Designing a nanobody against Rpo11

The target is DNA-directed RNA polymerase subunit Rpo11 from the DPANN group.

Target sequence: MEANILKTGDKNELKVEFSEKDEGFLNLIKTALWAQSETEMAGFKMDHPTAGKPIFTLKVKPGKDAKKVWNSALDSVSEQLDSFGKDVKKLK

Starting nanobody: QVQLVESGGGLVQAGDSLRLSCAASGRTSGIIEMAWFRQAPGKEREFVAAINVILDLTYYADSVRGRFTISKDNAKNTVNLRMNSLKSEDTAIYYCAAGRRSLFDFGYYEDEYDYWGQGTQVTVSS

The two are predicted to dock like this:
Amino acid sequence: MEANILKTGDKNELKVEFSEKDEGFLNLIKTALWAQSETEMAGFKMDHPTAGKPIFTLKVKPGKDAKKVWNSALDSVSEQLDSFGKDVKKLK
Amino acid sequence: QVQLVESGGGLVQAGDSLRLSCAASGRTSGIIEMAWFRQAPGKEREFVAAINVILDLTYYADSVRGRFTISKDNAKNTVNLRMNSLKSEDTAIYYCAAGRRSLFDFGYYEDEYDYWGQGTQVTVSS
Repeated sequence: MEANILKTGDKNELKVEFSEKDEGFLNLIKTALWAQSETEMAGFKMDHPTAGKPIFTLKVKPGKDAKKVWNSALDSVSEQLDSFGKDVKKLK
Repeated sequence: QVQLVESGGGLVQAGDSLRLSCAASGRTSGIIEMAWFRQAPGKEREFVAAINVILDLTYYADSVRGRFTISKDNAKNTVNLRMNSLKSEDTAIYYCAAGRRSLFDFGYYEDEYDYWGQGTQVTVSS
């Protein structure tokens, strides 16, 4: 799935357009973003079942960097999904 | 210890296509993101494209969006960059990079990549 950054001029705001309508995946990101104290608004819009691309909006506290909060959320989701991640040591 | 080896560079004409490959070897478990950067003569190294290999999530620099495609081959532990509609301004040394975390802001997080290849030259003649 491709992510396209739509708005990068405001450091505390980020808009990301996704190429696919994967609501399960987008909800994982949303949940990971709301786990962070910097998050003020996080959500996505699914305009039409067959038209348009989902747009995810993230707004964080003024003076904070939305891209850093976004990457931390992606790391959280990636580790949850990676069965071979750093937590695999528990297999023994 | 992860080793990255780029291949597929060369001399082509404007409008041509090329496919770069980056083969990862060694202790590749825990790599979350792989990326392509490029450096033209006299310029700073710049971000081209990245893939989160866990989420299968891709993103591109604006200058290459719609022309370049990054993809992974899990069976070969390889990431590819398919470059279409090449322009003279695409002339550069292309570097493969890998990291153990997500790196969304490409130019801001260049020093956050843990492993780098030696680079492969792409030359686009007019």

Structures and outcomes alike are computed, so each verdict reflects how a model rates the predicted interface, with nothing measured at the bench.

1. Q: What does L57M+G99A+D105G do to the starting nanobody? L57 touches target M1, A3, F18, F25 and L74, G99 has no stable contact, and D105 forms a salt bridge with target K67. A: It ranks better and becomes the current lead. M57 keeps every partner but M1, while G105 gives up K67, which binder F106 and Y108 now touch. The salt bridge seems dispensable, though no single mutation can be credited.

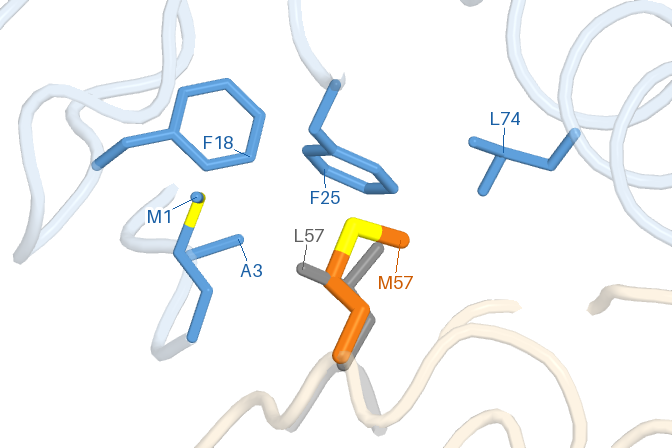
L57M near target F18, F25 and L74, with the old side chain gray, the new one orange and target residues blue. Only one of the repeated predictions is pictured each time, with dashes for its possible hydrogen bonds; a bond that most other predictions lack is treated as absent in the text.

2. Q: Binder I32 touches target S78, D56 pairs backbones with target M1, and S102 lies against target N71 and L74 while hydrogen-bonding to D75. How does I32N+D56S+S102N fare? A: Far worse. S56 preserves the pairing, but N32 loses contact and N102 retains only a bond to D75. Poorer packing along this target helix may be responsible.

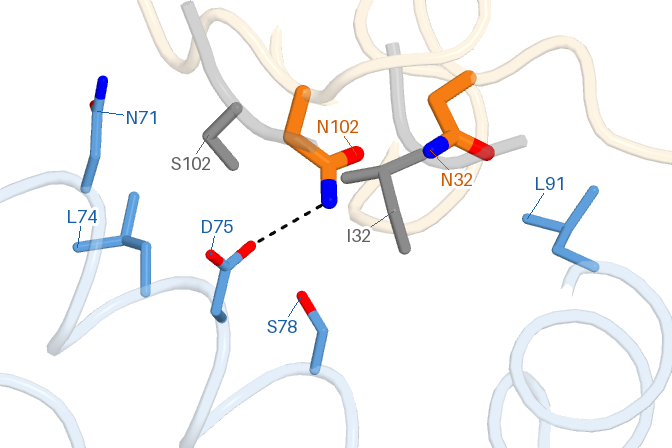
S102N and I32N near target N71, L74, D75 and S78.

3. Q: What about I32R+L103Y+Y108S, where I32 touches target S78, L103 grazes target N71 and Y108 meets target K67? A: The ranking hardly moves. R32 adds salt bridges to target D75 and E79, Y103 stays marginal, and S108 loses contact. Gains and losses may cancel.

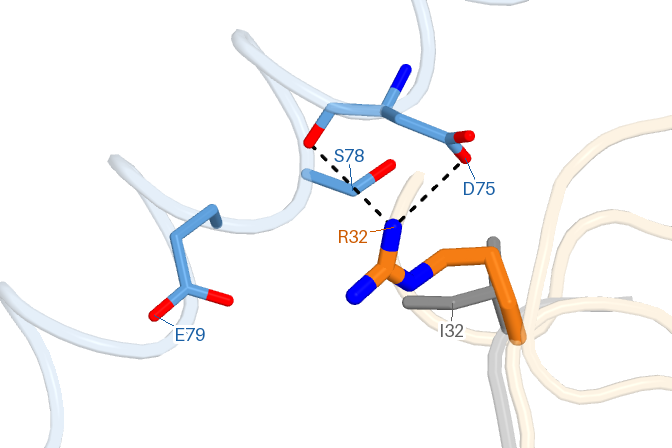
I32R beside target D75, S78 and E79.

4. Q: Binder L55 rests on target F25, V77 and S78, Y59 on target I5, and F104 on target A3, I5, W70 and L74. What follows from L55V+Y59W+F104I? A: A large predicted loss. V55 reaches only F25, W59 merely brushes A3, and I104 loses A3 and L74 despite a new backbone bond to target N71. The smaller residues probably underfill this hydrophobic surface.

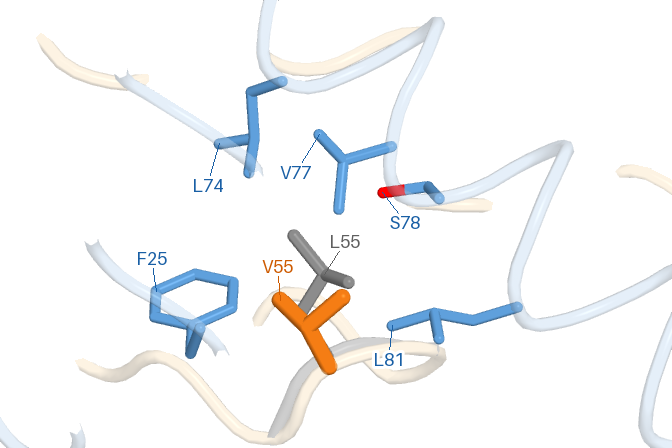
L55V near target F25, V77 and S78.

5. Q: S102N+L103P+F104L changes the CDR3 stretch that bonds to target D75, grazes N71 and covers W70. What happens? A: It ranks far worse. The model cannot place this variant reliably, so its contacts are unknown. Proline may distort the loop just as both neighbors change shape.

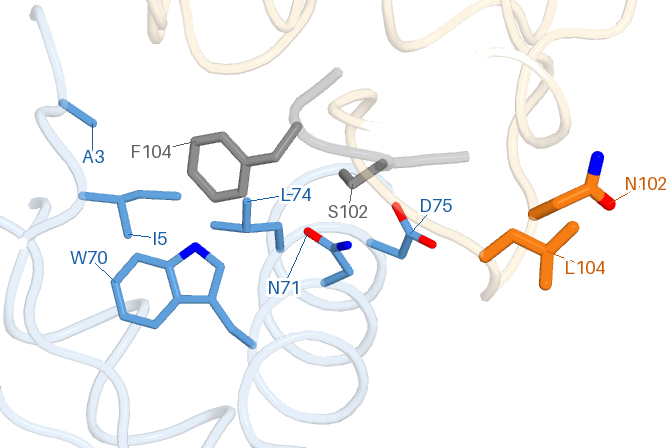
S102N and F104L laid onto the earlier pose, near target W70, N71 and D75.

6. Q: Binder F106 touches target I5 and K67, and Y109 touches target K68. Does F106Y+Y109W matter? A: The ranking is essentially unchanged. Y106 hydrogen-bonds to target D65 and lies against K67 and K68, while W109 loses contact, possibly offsetting the new bond.

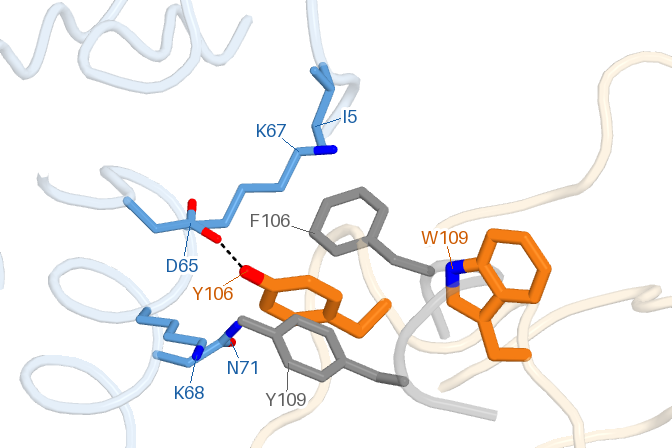
F106Y and Y109W near target D65, K67 and K68.

7. Q: With binder I54 against target S78 and L103 skimming target N71, how does I54N+L103Q rank? A: Worse. Both positions keep those contacts, and although binder Y108 leaves target K67, the contacts offer no clear explanation.

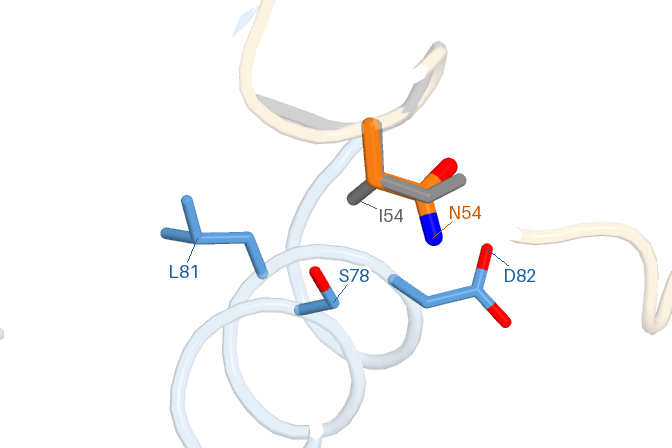
I54N beside target S78, L81 and D82.

8. Q: What if I32R+F106Y is tried, with I32 on target S78 and F106 on target I5 and K67? A: A predicted gain makes this the current lead. R32 keeps S78 and forms a salt bridge with target D82, while Y106 bonds to target D65. Both plausibly suit these acidic patches, and their companion mutations in variants 3 and 6 may have masked a benefit.

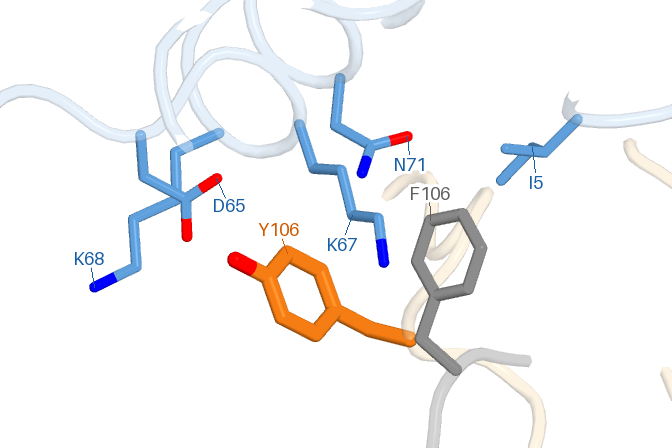
F106Y near target D65, K67 and K68.

9. Q: Binder R32 now engages target S78 and D82, D56 pairs with target M1, and Y59 brushes target A3. What does R32Y+D56E+Y59L do? A: The modelled interaction gets weaker. Y32 touches target D75 and S78, E56 keeps the pairing, and L59 meets target I5. The added packing apparently cannot replace the salt bridge.

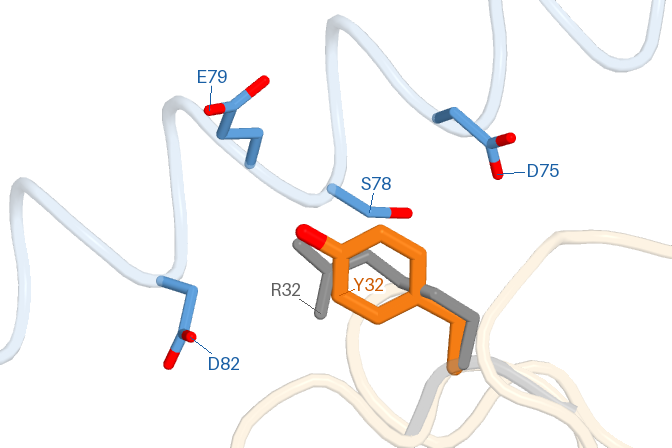
R32Y beside target D75, S78 and D82.

10. Q: How about L55P+D56F+S102F? L55 covers target F25, L74 and V77, D56 pairs with target M1, and S102 bonds to target D75. A: It ranks far worse, with no trustworthy placement on the target. Proline could disturb CDR2, and phenylalanine may be too bulky at 102.

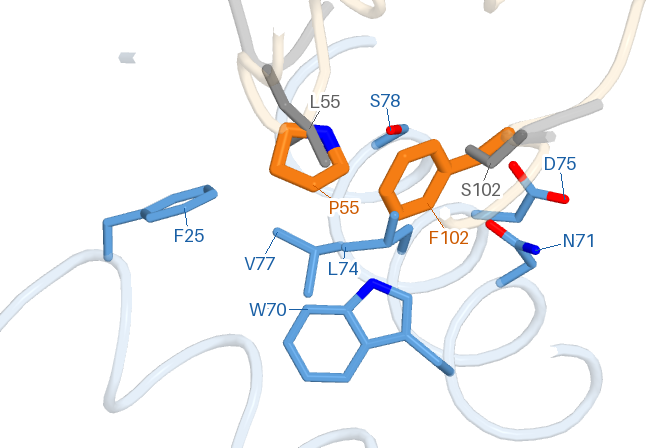
L55P and S102F laid onto the earlier pose, near target F25, L74, D75 and V77.

11. Q: Binder I54 touches target S78, while Y108 and Y113 have no lasting contacts. Where does I54V+Y108E+Y113W land? A: It ranks better and is carried forward as the current lead. V54 touches target L81 as well as S78, perhaps fitting the helix more neatly. E108 and W113 stay out of contact, though indirect contributions are possible.

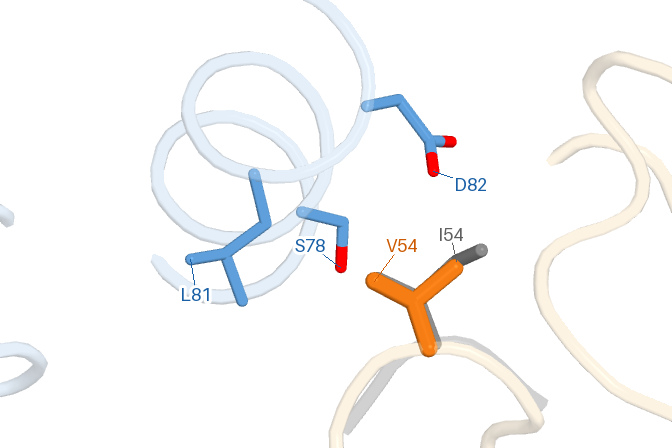
I54V beside target S78, L81 and D82.

12. Q: What comes of V54H+G105N, given that V54 meets target S78 and L81 and G105 only skims target I5 and K67? A: A predicted loss. H54 trades L81 for a hydrogen bond to target D82, and N105 presses against I5 and K67. Losing either nonpolar contact or glycine's flexibility could be the cost.

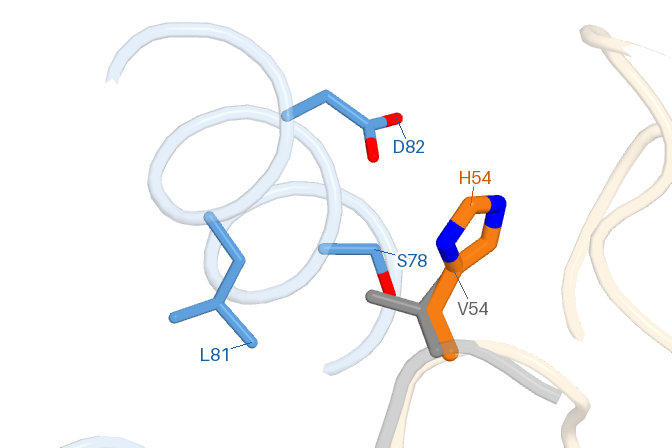
V54H beside target S78, L81 and D82.

13. Q: Binder S102 engages target N71, L74 and D75, L103 grazes target N71, and G105 skims target I5 and K67. What does S102Y+L103H+G105Y bring? A: The modelled interaction gets much weaker. Y102 loses N71, L74 and the side-chain bond to D75, H103 brushes D75, and Y105 bonds to K67. Binder F104 and Y106 also lose contacts, suggesting that the rings displace the loop.

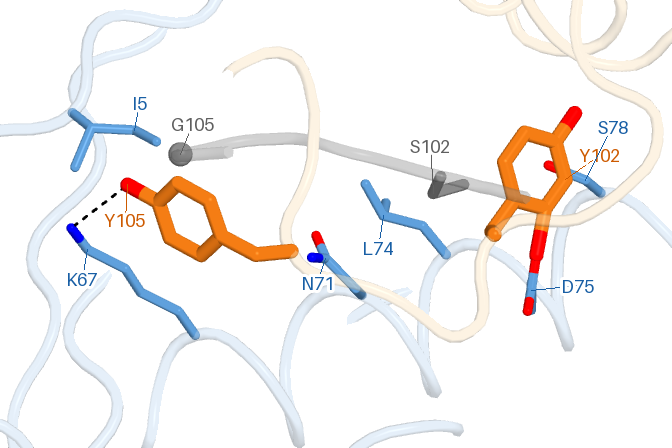
S102Y and G105Y near target I5, K67, D75 and S78.

14. Q: Binder R101 scarcely reaches target D75, and G105 scarcely reaches target I5 and K67. Does R101S+G105N register? A: Yes, as a large predicted loss. S101 stays marginal, N105 contacts I5 and K67, and binder V54 loses target L81. Variant 12 shared G105N and suffered less, so R101's charge may matter near the acidic helix, though direct contacts do not show it.

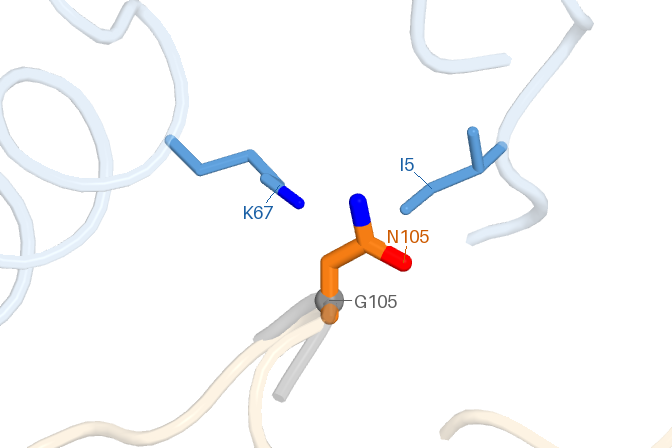
G105N beside target I5 and K67.

15. Q: And V54I+G105L+Y106F? V54 touches target S78 and L81, G105 skims target I5 and K67, and Y106 bonds to target D65. A: It ranks far worse. L105 lies against target I5, L14 and K67, but I54 loses L81, F106 loses D65, and binder F104 loses its backbone bond to target N71. A shifted loop and the missing hydroxyl are plausible causes.

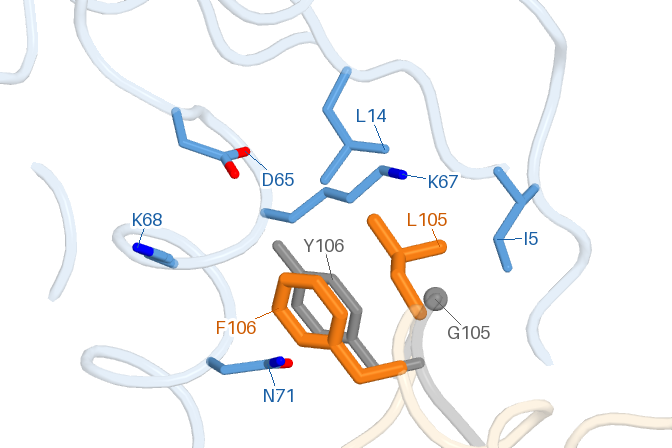
Y106F and G105L near target I5, L14, D65 and K67.

16. Q: In the current lead, R32 forms salt bridges with target D75, E79 and D82, and L55 covers target F25, L74 and V77. What does R32Y+L55V do? A: The predicted loss is large, and no reliable pose emerges. Removing charge while shortening a hydrophobic anchor is the likely problem, consistent with variants 4 and 9.

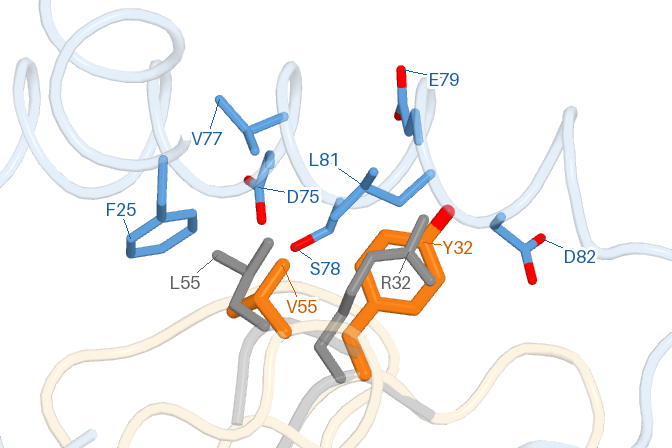
L55V and R32Y near target F25, D75, V77, E79 and D82.

17. Q: Binder V54 touches target S78 and L81, and M57 touches target A3, F18 and L74. How does V54I+M57I compare? A: It ranks about level. I54 keeps both partners and I57 settles on target F25 and L74, so similar nonpolar residues seem tolerated here.

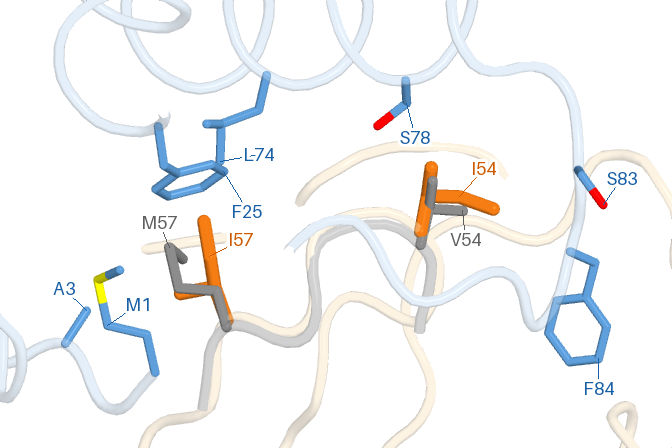
M57I and V54I near target A3, F25, L74 and S78.

18. Q: What about T58Y+S102N+G105Y? T58 pairs backbones with target M1 and A3, S102 bonds to target D75, and G105 skims target I5 and K67. A: The modelled interaction weakens. Y58 keeps the pairing, N102 bonds to target N71, L74, D75 and S78, and Y105 covers target I5, L14, K67 and W70. These richer contacts do not explain the loss, but binder V54 leaves target L81 and F104 loses its N71 bond, hinting at a poorer fit.

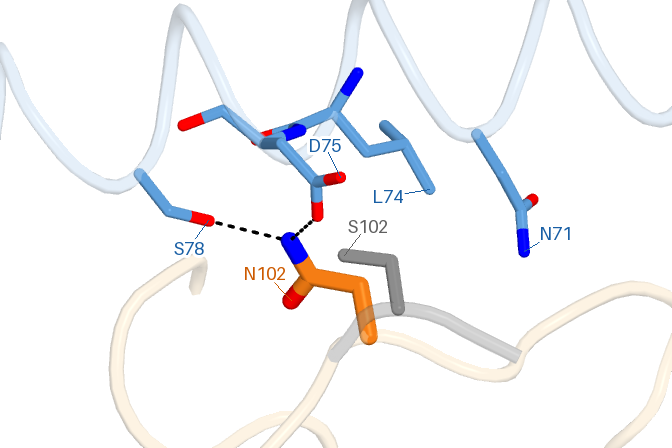
S102N near target N71, L74, D75 and S78.

19. Q: With binder L103 grazing target N71 and G105 skimming target I5 and K67, how does L103Q+G105F fare? A: It ranks worse. Q103 stays marginal, while F105 covers target I5, L14, K67 and W70. Every variant replacing G105 loses ground, so the loop may need glycine, although that mutation never occurs alone.

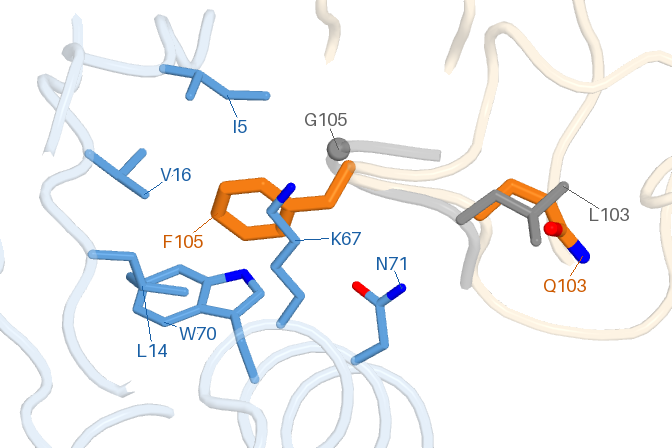
G105F and L103Q near target I5, L14, K67, W70 and N71.

The best design is variant 11, which ranks far better than the start and has a confidently predicted interface. It carries I32R+I54V+L57M+G99A+D105G+F106Y+Y108E+Y113W.

Final nanobody: QVQLVESGGGLVQAGDSLRLSCAASGRTSGIREMAWFRQAPGKEREFVAAINVVLDMTYYADSVRGRFTISKDNAKNTVNLRMNSLKSEDTAIYYCAAARRSLFGYGEYEDEWDYWGQGTQVTVSS

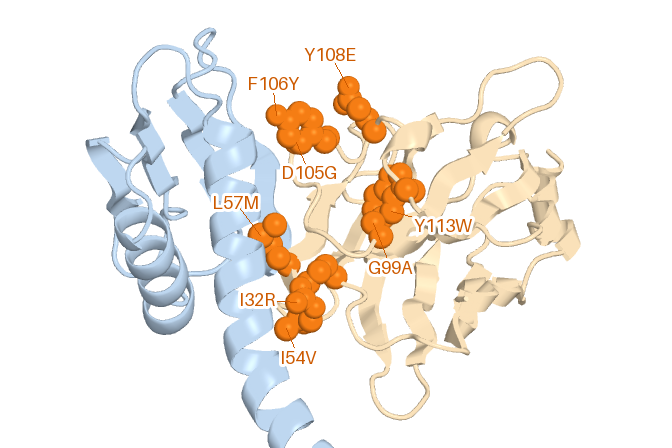
The final complex, with the target pale blue, the binder pale orange and side chains that differ from the start as orange spheres.

The predictions favor a binder with a hydrophobic center: L55 and M57 over target F18, F25, L74 and V77, F104 against target I5 and W70, and a compact nonpolar residue at 54 beside target L81. Binder positions 56 and 58 pair with the target's first strand through their backbones, while framework Y60 and R65 meet target E2. Around this center, they favor positive R32 facing target D75, E79 and D82, small S102 bonding to target D75, and Y106 offering a hydroxyl to target D65.

Because the mutations come in groups, the cautions are inferences. The predictions argue against shortening binder L55 or F104, enlarging S102, replacing G105, removing the charge of R32 or R101, and putting proline into the contact loops. Extra contacts alone do not ensure a predicted gain.